Target, a hemerythrin-like domain-containing protein from Propionibacteriales: MDDSTMLELWDRVTGHVSFLVHDLMPFVSVEEEILYPALAVAADTATPVDVLRAHQVEISRLAAELDEGRRSLPLGEEAGWRAVRRTLAGVHAIARLYFTVEDEVILPLLESDLDPHEAEELEDALRAVARTNTTSHDFQQA

Starting minibinder, 63 residues: LFFLYLFLIFVILGGASDESFEFAKEFIEEITKDNEENKEEAKEIVKIPEKEREKAKLRKALQ

Modelled complex:
């Protein structure tokens, strides 16, 4: 892996860290505040919430790994950058799984317990919190 | 793809830059590419947030 390729990887990782910290992780935090309580009630058990939280923990761990590698690995540390590349692929895999679980498992559970009016109210609540999030929330404290 | 749609709306309403929004769109295309129905639906879902983004830019330019 030459220096040009490592620099391109550094740039991709920087974009992914920003995306995770400023977009994806804050979205999951809003879901934790609003969606997860509704999901626990609808499912009559904490199990689906626990599944989503496990994904959230892993997303946070991978973001921290990328950020650490980006900040601390010098050019020329090929093994370290190969590990960072694998972690980047892991971000795509875990994010795909998270949204797949939400759309294919979580949404049907909500639809079985929520009528269209309740579902619209939940969507509106999520949008309202997003509207108030015009500056950074305390993403790093979550 | 309801939650992906919500995520894109969240990104826009959170004041994401053009680069952040384009990154989010590319990310969603990447994670949906394995299923043709999801791939087509993702294209439609992205159109509404793009319109909202363009409106926000126009509003900002006029102030």

The site spans target helices, with a hydrophobic patch around Phe19, Leu24, Phe27 and Phe99 and charged residues including Asp23, Arg96 and Asp103. The binder meets it with its first two helices. All structures and binding effects here are computed predictions, not experimental findings.

Each design mutates the reference, the best binder so far, which is initially the starting sequence. Residues below belong to the binder unless assigned to the target.

## F7L and E30P

Phe7 in helix 1 nestles among target Phe19, Asp23, Leu24, Phe27 and Phe99, while Glu30 in helix 2 touches target His92. Are F7L and E30P harmful or helpful?

Very harmful, by prediction, and the binder cannot be placed reliably. Leucine may underfill the patch, and proline may distort helix 2.

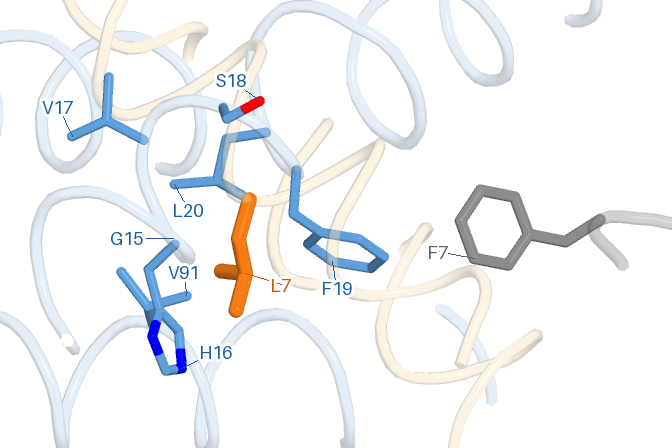
F7L overlaid on the reference pose near target His16, Phe19 and Val91, with the old side chain gray, the new orange and the target blue. Only one of the repeated predictions is pictured each time, with dashes for its possible hydrogen bonds; the description keeps to bonds found in a majority of the models.

## F2Y and F23I

Phe2 in helix 1 touches target Asp103, Leu107 and Glu123; Phe23 in helix 2 covers target Gly15, His16 and Phe19. Does the F2Y, F23I variant hold on as well?

Yes, about as well in the model, so the reference stays. Tyr2 hydrogen-bonds to target Glu123. Ile23 covers the same patch, suggesting that a sizable aliphatic group can serve there.

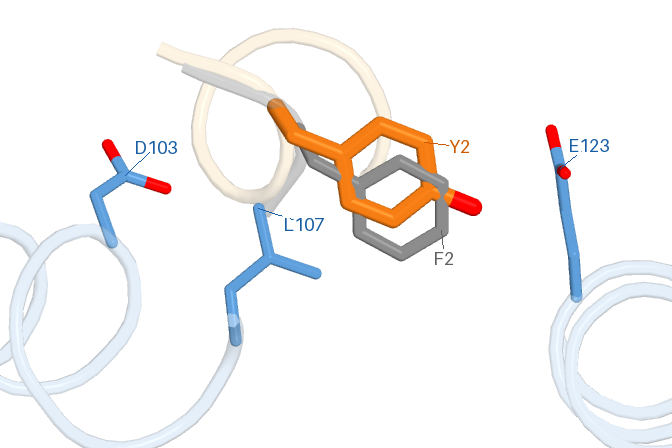
F2Y beside target Asp103, Leu107 and Glu123.

## F2E and F27V

Phe2 rests against target Leu107, and the binder's Phe27 in helix 2 meets target Phe19, His92 and Ala95. Do F2E and F27V leave affinity intact?

No, predicted affinity drops, and no dependable pose emerges. Valine may leave a gap, or the target's nearby acids may repel glutamate.

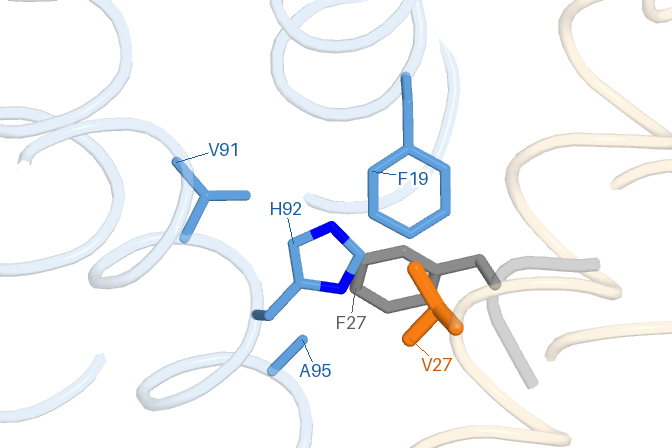
F27V beside target Phe19, Val91, His92 and Ala95.

## F2Y and I9P

Phe2 shares a backbone hydrogen bond with target Asp103, while Ile9 only grazes target Arg127. Do F2Y and I9P disrupt association?

Yes, modelled association suffers, and the binder's placement is uncertain. Since F2Y is tolerated alongside F23I, the likelier cause is proline breaking helix 1.

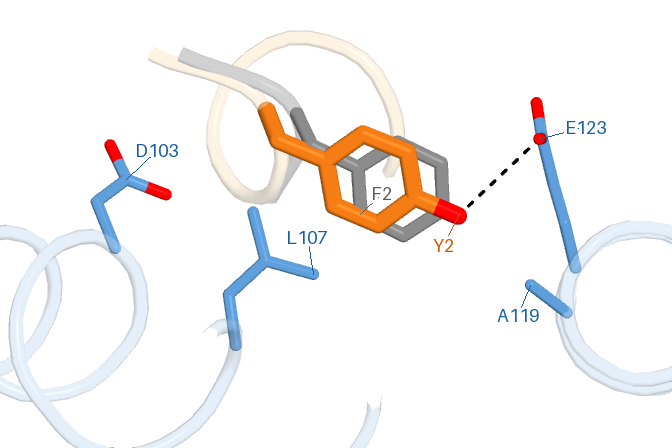
F2Y near target Asp103, Leu107, Ala119 and Glu123.

## L4F and I31D

Leu4 in helix 1 touches target Phe99, and Ile31 in helix 2 leans on target Arg96. How do L4F and I31D affect affinity?

Computed affinity decreases, with no trustworthy pose to inspect. Aspartate may be costly to bury even near arginine, though L4F could contribute.

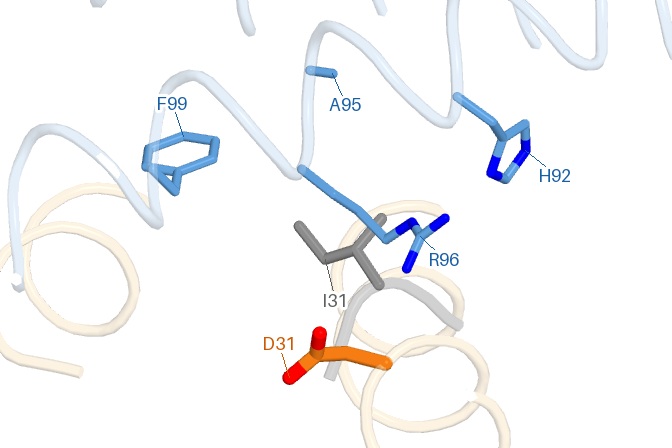
I31D beside target His92, Ala95, Arg96 and Phe99.

## G14T and S20R

Gly14 in helix 1 scarcely reaches target Ala130, Asn133 and Thr134, and Ser20 in helix 2 brushes target Asp23. Are G14T and S20R harmful or helpful?

Helpful, by prediction, and this becomes the reference. Thr14 meets target Ala130 and Thr134, Arg20 forms a salt bridge with target Asp23, and Ile31 gains target Ala95. Both larger side chains plausibly span gaps, though their effects cannot be separated.

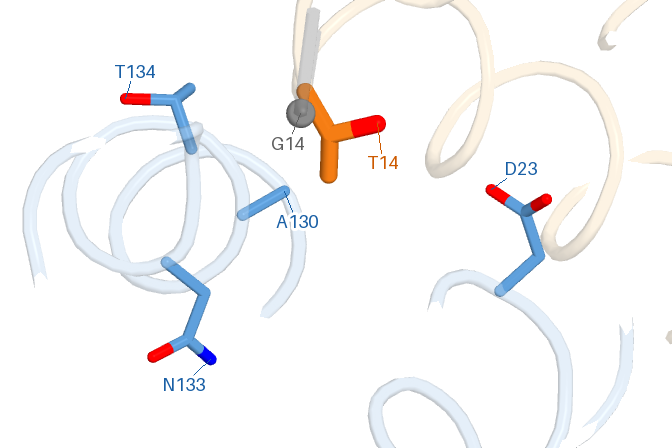
G14T near target Ala130, Asn133 and Thr134.

## L1F and F3M

Terminal Leu1 skims target Asp103, while Phe3 in helix 1 contacts target Leu35, Phe99, Glu102, Ile106 and Leu107. Does the L1F, F3M variant hold on as well?

Yes, its predicted grip is similar, and neither mutation is kept. Both new residues make backbone hydrogen bonds with target Asp103. Met3 loses target Leu35 and Ile106, but its flexible hydrophobic chain apparently covers enough.

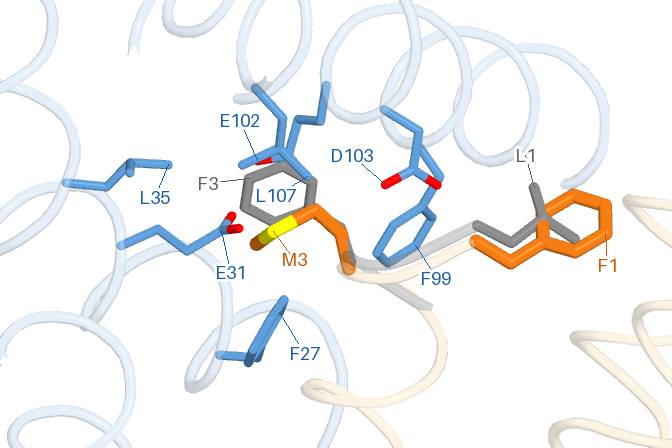
F3M and L1F near target Leu35, Phe99, Asp103 and Leu107.

## F2Y and R20M

Phe2 contacts target Asp103 and Leu107, and Arg20 pairs with target Asp23. Do F2Y and R20M leave affinity intact?

No, predicted affinity drops sharply. Met20 touches target Phe19 but cannot form the salt bridge, and Tyr2 loses the backbone hydrogen bond. Given the earlier tolerance of F2Y, the missing charge pair is the likelier cause.

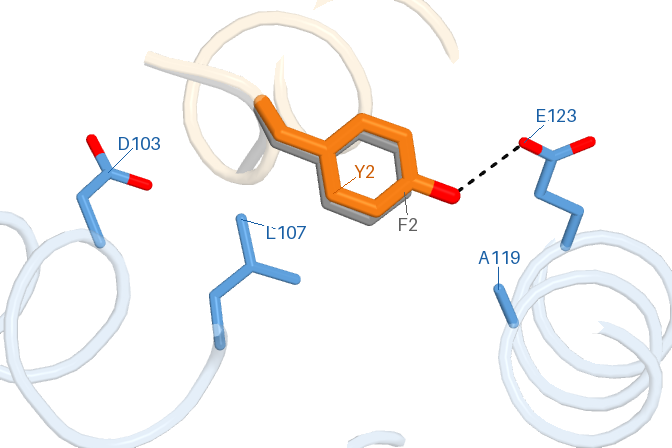
F2Y with target Asp103, Leu107, Ala119 and Glu123.

## F2N and I9Y

Phe2 lies against target Leu107, and Ile9 now rests on target Arg127. Do F2N and I9Y disrupt association?

No, modelled association is about the same, and the reference stays. Asn2 makes no lasting contact, Tyr9 retains target Arg127, and Phe3 loses target Phe99. Leu1 takes up target Leu107, perhaps compensating.

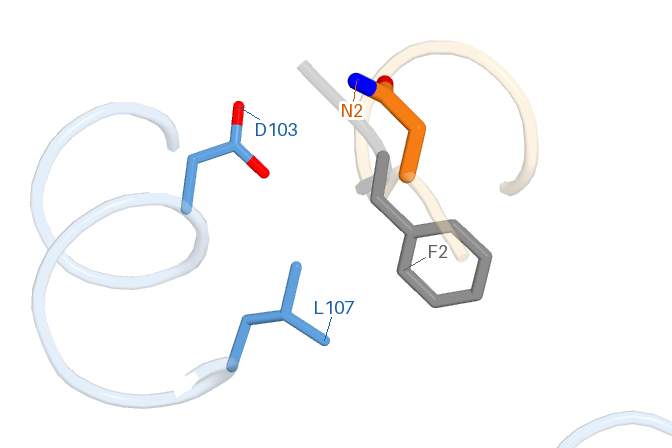
F2N beside target Asp103 and Leu107.

## F23S and I31M

Phe23 covers target Gly15, His16 and Phe19, while Ile31 meets target His92, Ala95 and Arg96. What do F23S and I31M do to affinity?

Computed affinity falls steeply. Ser23 has no stable partner, Met31 contacts target Arg96 and Phe99, and binder Phe27 loses target His16 and Val91. Serine is probably too small and polar, although I31M may share the blame.

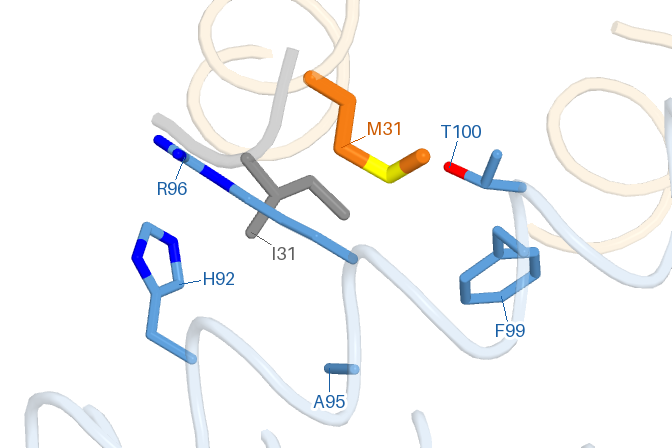
I31M near target His92, Arg96 and Phe99.

## F23H and E30S

Phe23 lies over target Gly15, His16 and Phe19, and Glu30 touches target His92. Are F23H and E30S harmful or helpful?

Strongly harmful in the model, even though Ser30 hydrogen-bonds to target His92. His23 loses target Gly15, and binder Phe27 again loses target His16 and Val91. A polar ring may be a poor substitute for a hydrophobic one.

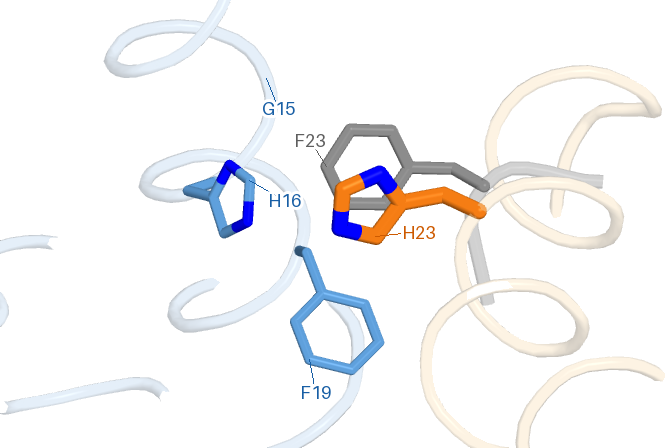
F23H beside target Gly15, His16 and Phe19.

## F10Y and P49A

Phe10 in helix 1 contacts target Pro26, Phe27, Val30 and Ala130; Pro49 in helix 3 has no regular target partner. Does the F10Y, P49A variant hold on as well?

Yes, and better by prediction, making it the reference. Tyr10 gives up target Val30 but hydrogen-bonds to target Asn133, while Thr14 loses target Ala130. The new bond may help, as may alanine steadying helix 3.

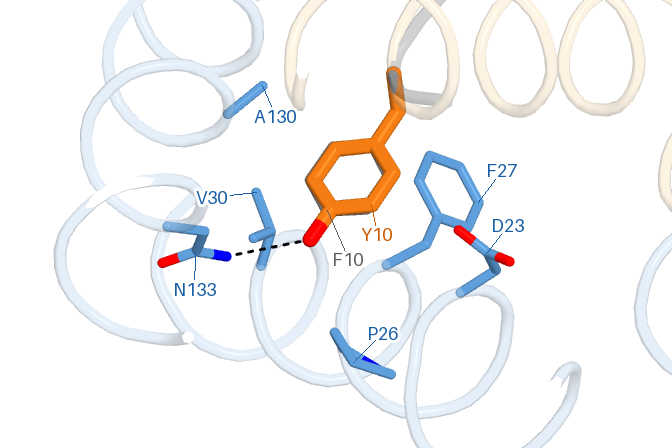
F10Y among target Pro26, Phe27, Ala130 and Asn133.

## T14S and F23R

Thr14 now shares a backbone hydrogen bond with target Thr134, and Phe23 still covers target Gly15, His16 and Phe19. Do T14S and F23R leave affinity intact?

No, predicted affinity drops. Ser14 hardly reaches the target, and Arg23 retains only target Gly15. A looser fit at either position could explain the loss.

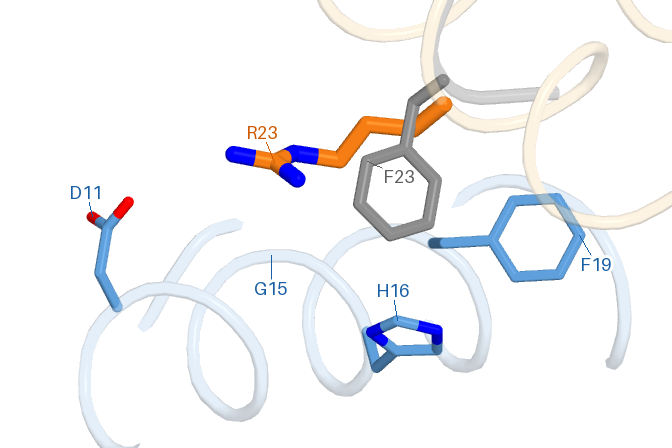
F23R near target Asp11, Gly15, His16 and Phe19.

## L13H and F23V

Leu13 in helix 1 touches target Arg127 and Ala130, and Phe23 occupies the patch by target Phe19. Do L13H and F23V disrupt association?

Yes, modelled association weakens. His13 trades target Arg127 for a backbone hydrogen bond with target Thr134. Val23 keeps the same partners but may cover them less fully, and binder Phe27 loses target His16 and Val91.

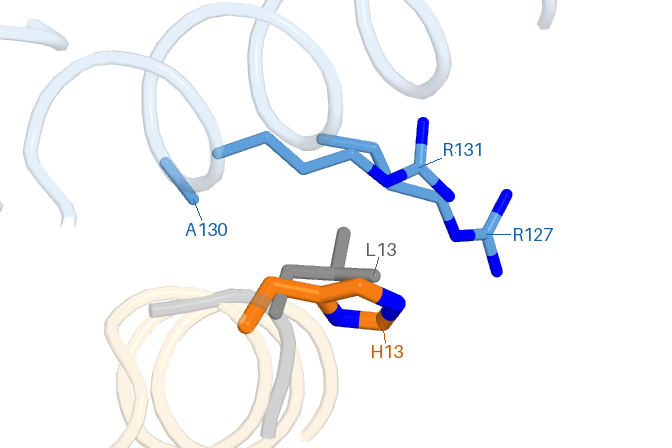
L13H beside target Arg127, Ala130 and Arg131.

## L4W and L13W

Leu4 meets target Phe99, and Leu13 meets target Arg127 and Ala130. How do L4W and L13W affect affinity?

There is no clear predicted effect, and the reference stays. Trp4 adds target Ala95 and Trp13 adds target Leu126, while Leu6 loses target Glu123. These positions seem to accept bulk without rewarding it.

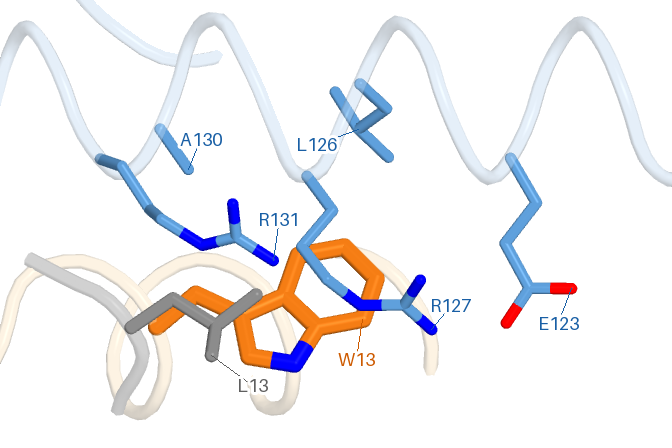
L13W near target Leu126, Arg127 and Ala130.

## F7V and I31V

Phe7 fills the hydrophobic patch beside target Asp23, and Ile31 contacts target His92, Ala95 and Arg96. Are F7V and I31V harmful or helpful?

Harmful, by prediction. Val7 loses target Asp23, Val31 loses target His92, and Phe23 slips off target Phe19. The shorter side chains probably fill the interface less well.

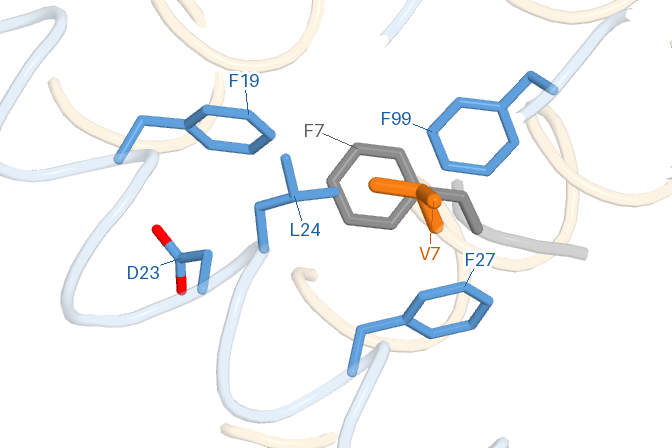
F7V among target Phe19, Asp23, Leu24, Phe27 and Phe99.

## I28V and E29L

Neither Ile28 nor Glu29 in helix 2 consistently touches the target. Does the I28V, E29L variant hold on as well?

Yes, and better in the model, so both mutations are kept. Neither new residue engages the target. Leu13 gains target Arg131, but the contacts do not clearly explain the improvement.

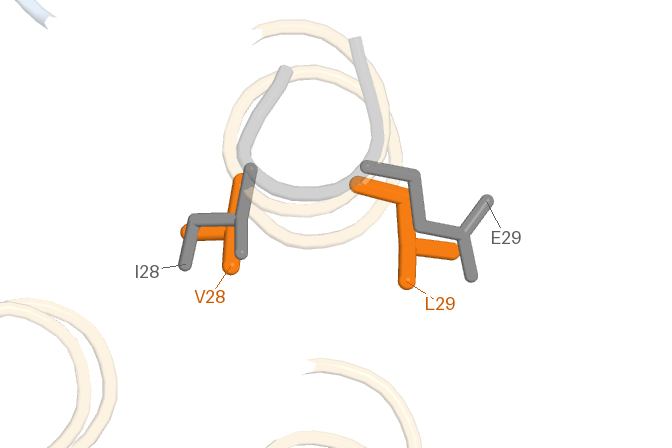
I28V and E29L, with no target residue close enough to draw.

## What the target wants

The best design carries F10Y, G14T, S20R, I28V, E29L and P49A, and is predicted to bind far better than the start: LFFLYLFLIYVILTGASDERFEFAKEFVLEITKDNEENKEEAKEIVKIAEKEREKAKLRKALQ

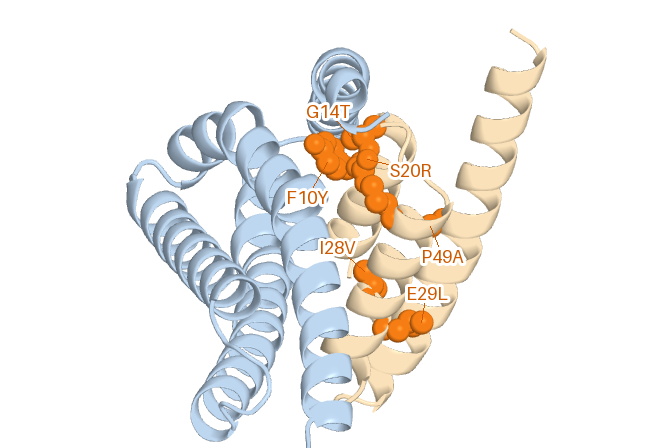
The final complex, with the target pale blue, the binder pale orange and side chains that differ from the start as orange spheres.

The predictions favor a broad hydrophobic face across two helices. Phe3 and Phe7 cover the region around target Phe99, while binder Phe23, Phe27 and Ile31 run from target Gly15 to target Arg96. Methionine appears acceptable at position 3 and isoleucine at 23, and positions 2, 4 and 13 allow some variety.

They also favor matched polar groups: Arg20 pairs with target Asp23 and, in the final design, target Asp138, while Tyr10 hydrogen-bonds to target Asn133. They disfavor proline within the binding helices, loss of the charge at 20, small or polar residues at 23, and smaller side chains at 7, 27 and 31. Because the mutations come in pairs, each preference for a single position remains an inference.